# Side-chain changes in a minibinder against a polyisoprenoid-binding protein

A tryptophan, with a glutamate for a neighbour, sits on a helix of the target, a polyisoprenoid-binding protein from Pseudomonadota. The same site includes loop methionines, a largely nonpolar stretch of strand and several aspartates.

Target sequence: MKRLFTALLIAASALATQAATLQPEKSDVSFTFKQMGVPVDGKFKKFEAQLDFDAKKPEAGKIAFTVDLGSVSLGDASFDEELAKPTWFDTKRNGKATFVSNGIKPTAPGKYDVAGKLTIKGASRDVVVPITVASGVASGSVAIRRLDFKIGDGEWADTSMVANDVIVKFKLAFAGI

Starting binder, 63 residues: LSEEDLDFLRVLKRMAERTIERARELGEEGVPREEVERMIREVKRKHRDKTRRFLAEKAREAQ

All structures and binding outcomes described here were predicted by computation, and none was measured.

In the starting model, the binder's first helix ran from target W156 past M36 to the strand bearing V38 and P39. Its second helix also touched target M36 and offered lysines to target E155 and D158. The starting binder served as the first lead, and each mutant was made from the current lead and compared with it.

## 1. Positions 18, 22 and 31

Upon changing R to K at position 18, R to I at position 22 and V to E at position 31, the complex was predicted to form about as readily. On the first helix, K18 still touched target F79 but lost the salt bridge to D76. I22 exchanged polar links to target P39 and D41 for packing against V40, while loop residue E31 lost contact with target V38. Losses and gains may have balanced, and the changes were not kept.

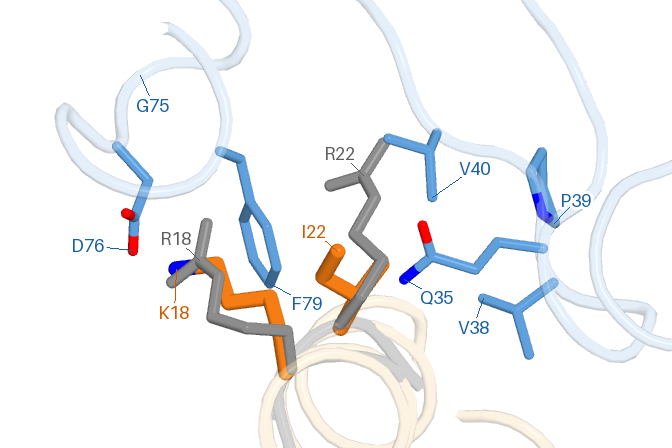
R to I at position 22 and R to K at position 18 near target V38, V40, D76 and F79, with old side chains gray, new ones orange and target residues blue. Each close-up shows one of several predicted models, with close polar atoms joined by dashes; some don't hold up in repeat predictions, and the text doesn't count them.

## 2. Position 43

For V to Y at position 43, the computed call was no appreciable difference. Both side chains reached target M36 from the second helix. Binder K46 and K50 gained contacts, but binder M15 and A16 lost theirs with target M36, suggesting that packing was merely redistributed. Valine stayed.

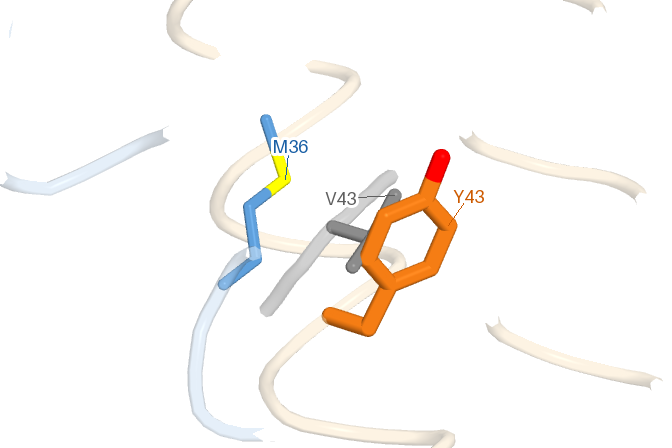
V to Y at position 43 beside target M36, with the old binder laid onto the new pose.

## 3. Position 14

According to the structural model, R to A at position 14 left binding essentially unaffected. Alanine still touched target F79 from the first helix, and the lost salt bridge to target D76 appeared dispensable, perhaps because binder R18 also paired with that aspartate. The current lead stood.

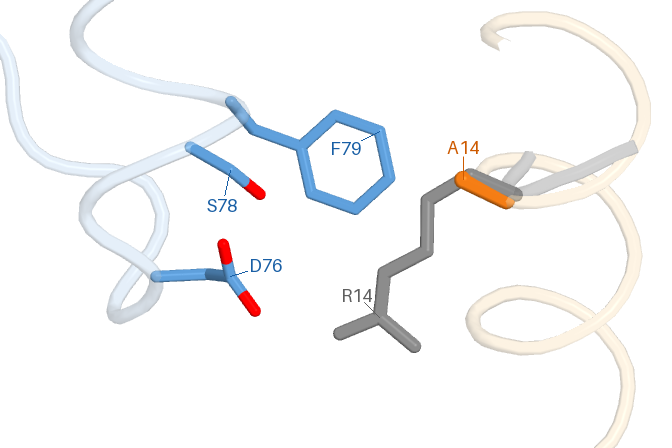
R to A at position 14 near target D76, S78 and F79.

## 4. Positions 15, 31 and 46

Together, M to A at position 15, V to D at position 31 and K to T at position 46 were expected to leave the complex about as strong. Binder M15 had lain against target Q35, M36, W156 and V162, whereas alanine touched F79 and hydrogen-bonded to Q35 through its own backbone. Binder D31 and T46 lost target V38 and D158, respectively. New packing of binder L12 and V36 against target M36 may have compensated. None of the changes was retained.

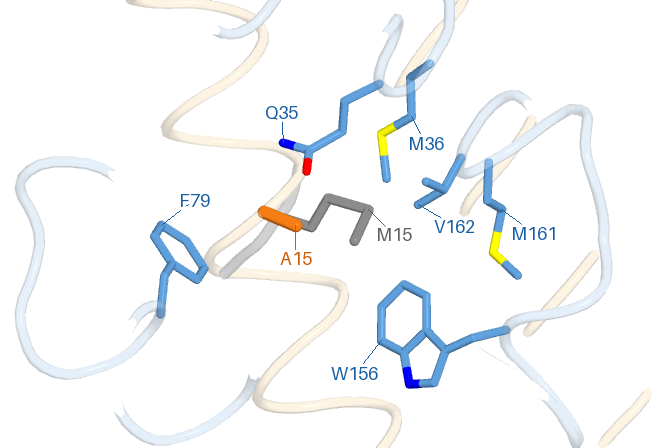
M to A at position 15 among target Q35, M36, F79 and W156.

## 5. Positions 8, 22 and 26

Upon changing F to H at position 8, R to F at position 22 and L to I at position 26, the modelled complex formed far more readily. All three lay on the first helix. H8 kept target E155 and W156 but lost M161, and I26 met target P39 as leucine had. F22 gave up arginine's contacts with target V38, P39 and D41 to rest on V40, a nonpolar surface that plausibly suited an aromatic ring. Binder K46 also moved from target D158 to M36 and the S160 backbone. This mutant alone could not apportion the credit, and it became the current lead with all three changes.

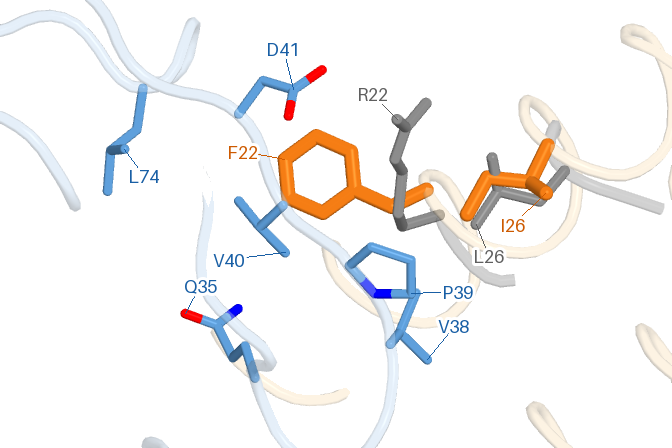
R to F at position 22 and L to I at position 26 along target V38, P39, V40 and D41.

## 6. Position 19

For T to Q at position 19, the predicted call was far worse. On the first helix, threonine had hydrogen-bonded to target Q35 while fitting against M36 and V38. The mutant could not be placed reliably on the target, so any explanation is tentative, but glutamine may have been too long for this space. T19 stayed.

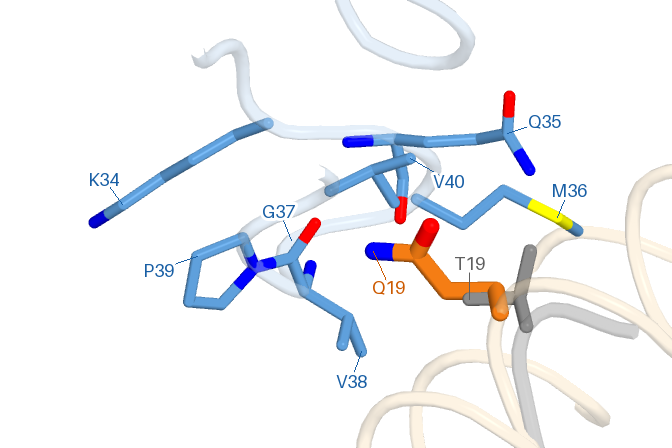
T to Q at position 19 near target Q35, M36 and V38, with the mutant laid onto the earlier design's pose.

## 7. Positions 12, 14 and 15

According to the model, L to S at position 12, R to E at position 14 and M to L at position 15 greatly decreased binding. No trustworthy bound arrangement emerged, and the mutant was dropped. Binder L12 and M15 had both touched target W156, and binder R14 had paired with target D76. Reduced nonpolar cover and charge repulsion were both plausible causes, but could not be separated.

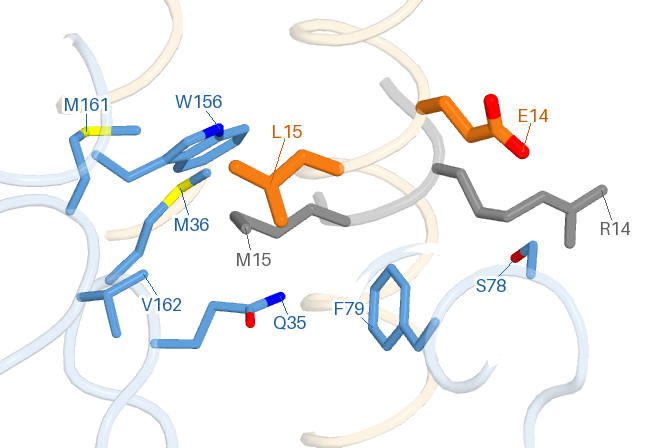
M to L at position 15 and R to E at position 14 near target M36, F79 and W156.

## 8. Positions 11, 19 and 22

V to I at position 11, T to W at position 19 and F to W at position 22 were together expected to weaken the complex severely. In the current lead, V11 met target W156, T19 met target Q35, M36 and V38, and F22 met target V40. The mutant's placement was uncertain. Every replacement was larger, so crowding was a possible cause, and none was kept.

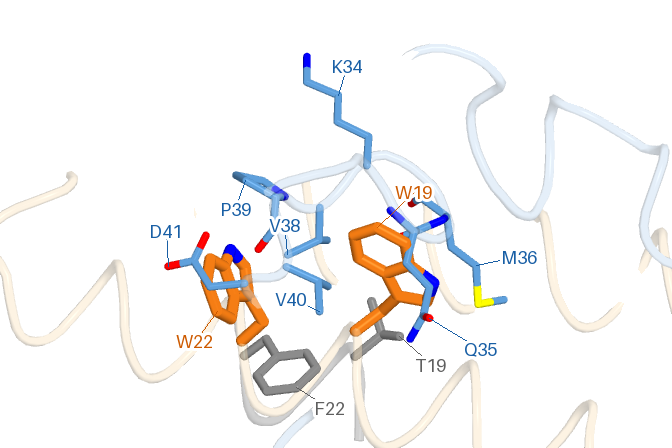
F to W at position 22 and T to W at position 19 near target Q35, V38 and V40, with the mutant laid onto the earlier design's pose.

## 9. Positions 11, 19 and 39

Upon changing V to W at position 11, T to K at position 19 and M to F at position 39, the complex was predicted to form far less readily. Bulky rings replaced side chains that had touched target W156 and, from the second helix, target V38, while a long, charged lysine replaced the partner of target Q35. Without a dependable structure, no single change could be blamed. The current lead remained.

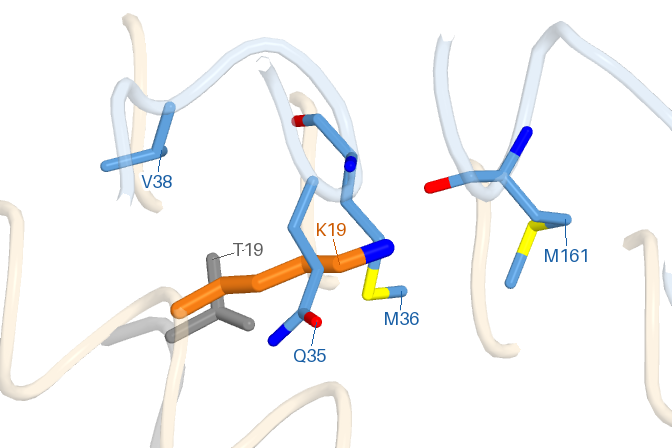
T to K at position 19 near target Q35, M36 and V38, with the mutant laid onto the earlier design's pose.

## 10. Position 43

For V to Y at position 43, now made in the lead from mutant 5, the computed call was far worse. Valine had rested on target M36, and the tyrosine mutant found no convincing fit. The starting binder had tolerated this same change, so its effect evidently depended on the surrounding sequence, for reasons the contacts did not reveal. Valine was retained.

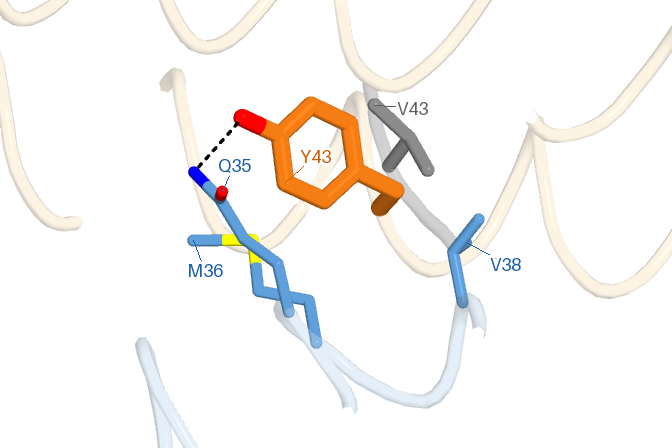
V to Y at position 43 near target Q35, M36 and V38.

## 11. Positions 19, 22 and 57

According to the structural model, T to S at position 19, F to I at position 22 and E to R at position 57 decreased binding. S19 still hydrogen-bonded to target Q35 but lost V38, and I22 touched target V38 instead of V40. On the second helix, R57 removed a like-charge pairing with target E155 but made no stable contact. The binder shifted, taking its A23 and M39 off target V38 and its V43 off target M36. This lost packing may explain the decline, and the mutant was set aside.

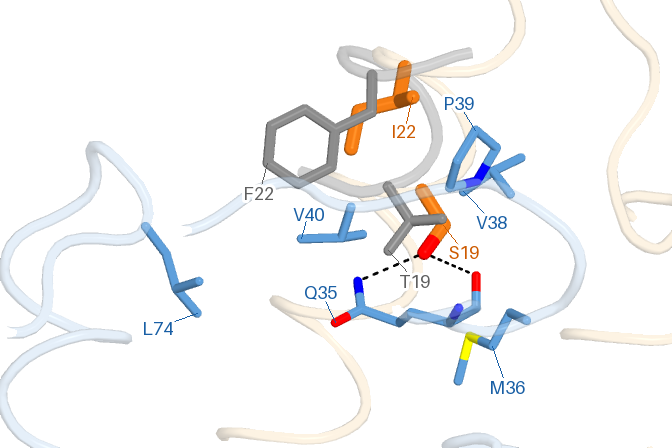
T to S at position 19 and F to I at position 22 near target Q35, M36, V38 and V40.

## 12. Position 8

H to F at position 8, a return to the starting residue, was expected to strengthen the complex. Both rings lay against target E155 and W156, but the less polar phenylalanine probably suited the tryptophan better. Binder M15 also regained target V162. This mutant became the current lead, and it implied that mutant 5 had improved despite its histidine.

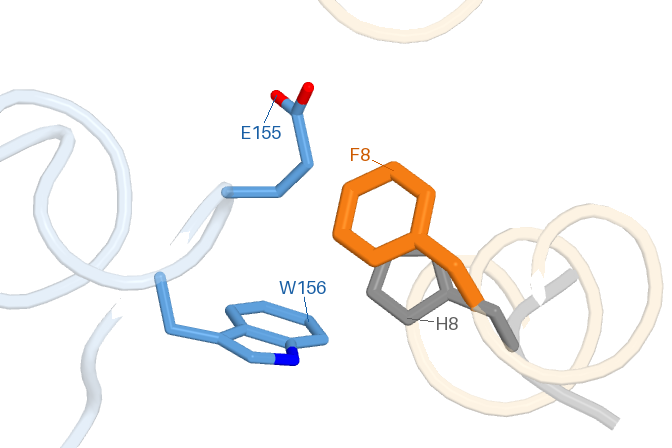
H to F at position 8 beside target E155 and W156.

## 13. Position 22

Upon changing F to R at position 22, the modelled complex formed far less readily. Phenylalanine had spanned target V40 and F79. Arginine recovered its hydrogen bond to the target P39 backbone and its salt bridge to D41, but the binder shifted and its second helix lost packing on target M36 and V38. This single reversal pointed to F22 as a major source of the gain in mutant 5, and F22 stayed.

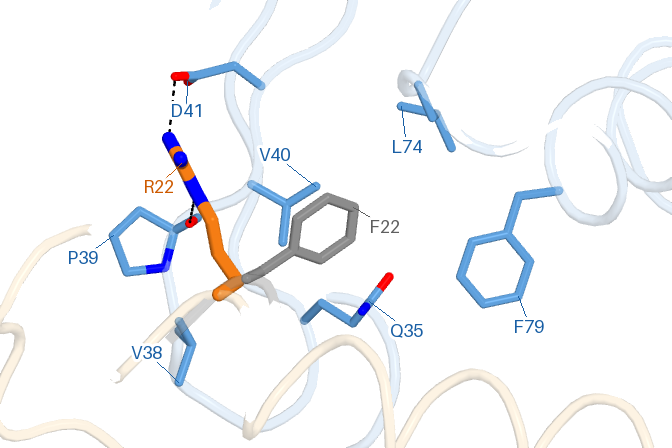
F to R at position 22 near target P39, V40, D41 and F79.

## 14. Position 57

For E to Y at position 57, the predicted call was little or no difference. Tyrosine removed a negative charge near target E155 but found no lasting partner, suggesting that the repulsion had cost little. The change was not adopted.

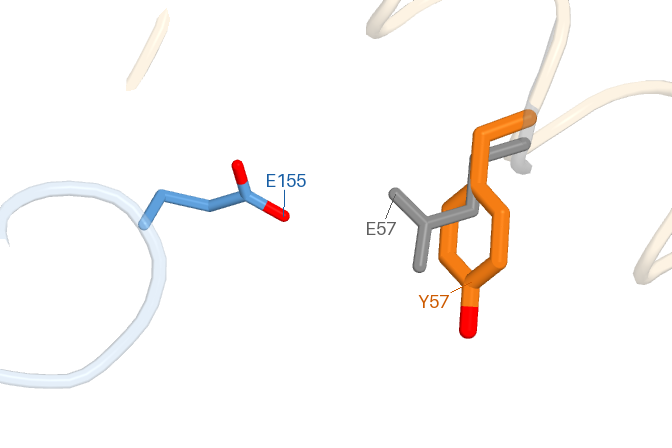
E to Y at position 57 near target E155.

## 15. Position 19

According to the model, T to S at position 19 sharply decreased binding. Threonine had hydrogen-bonded to target Q35 and touched V38, whereas this mutant had no reliable placement. Serine keeps the hydroxyl but lacks the methyl group, so that small nonpolar contact probably mattered. Serine had also lost target V38 in mutant 11, although the decline in that different sequence was milder. T19 was kept.

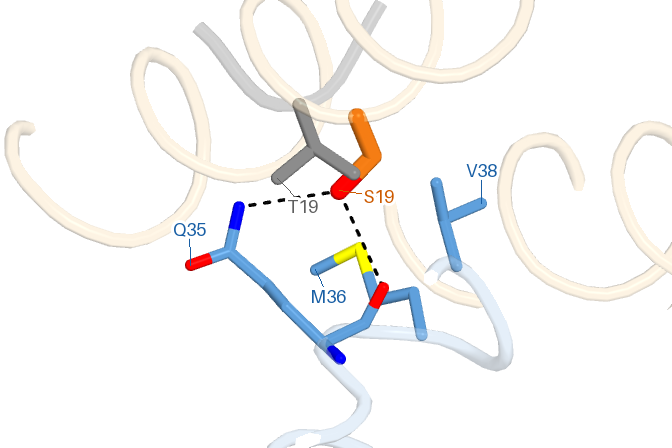
T to S at position 19 near target Q35, M36 and V38.

## 16. Position 7

D to E at position 7 was expected to leave the strength of the complex about the same. Aspartate, early in the first helix, had only grazed target K85. The longer glutamate formed a salt bridge with it but also approached target E82, so attraction and repulsion may have cancelled. The current lead stood.

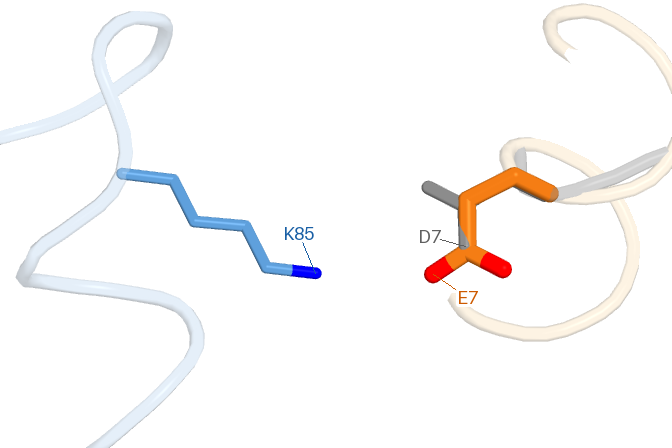
D to E at position 7 beside target K85.

## What the predictions favor

The best design was mutant 12, which was predicted to bind far better than the start. It differed only by R to F at position 22 and L to I at position 26.

Final sequence: LSEEDLDFLRVLKRMAERTIEFAREIGEEGVPREEVERMIREVKRKHRDKTRRFLAEKAREAQ

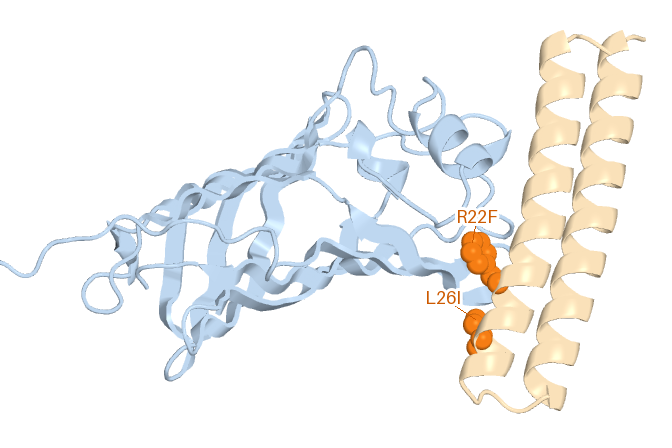
The whole final complex, with the target pale blue, the binder pale orange and the side chains that differ from the start as orange spheres.

The predictions favored a largely nonpolar face on the binder's first helix, with phenylalanine at position 8 against target W156 and at position 22 against target V40 and F79. Between them, they favored threonine at position 19, offering a hydroxyl to target Q35 and compact packing to V38; every mutant that replaced it fared worse. Binder V11, L12 and M15 also covered target W156, although alanine at position 15 was tolerated in one combination. Binder I26 met target P39, but its contribution was never isolated. On the second helix, valine at position 43 was a safer partner for target M36 than tyrosine.

Adjusting single charge pairs at binder positions 7, 14 and 57 made little predicted difference. The changes to avoid were histidine at position 8, arginine at position 22 despite its salt bridge, and either a longer side chain or serine at position 19.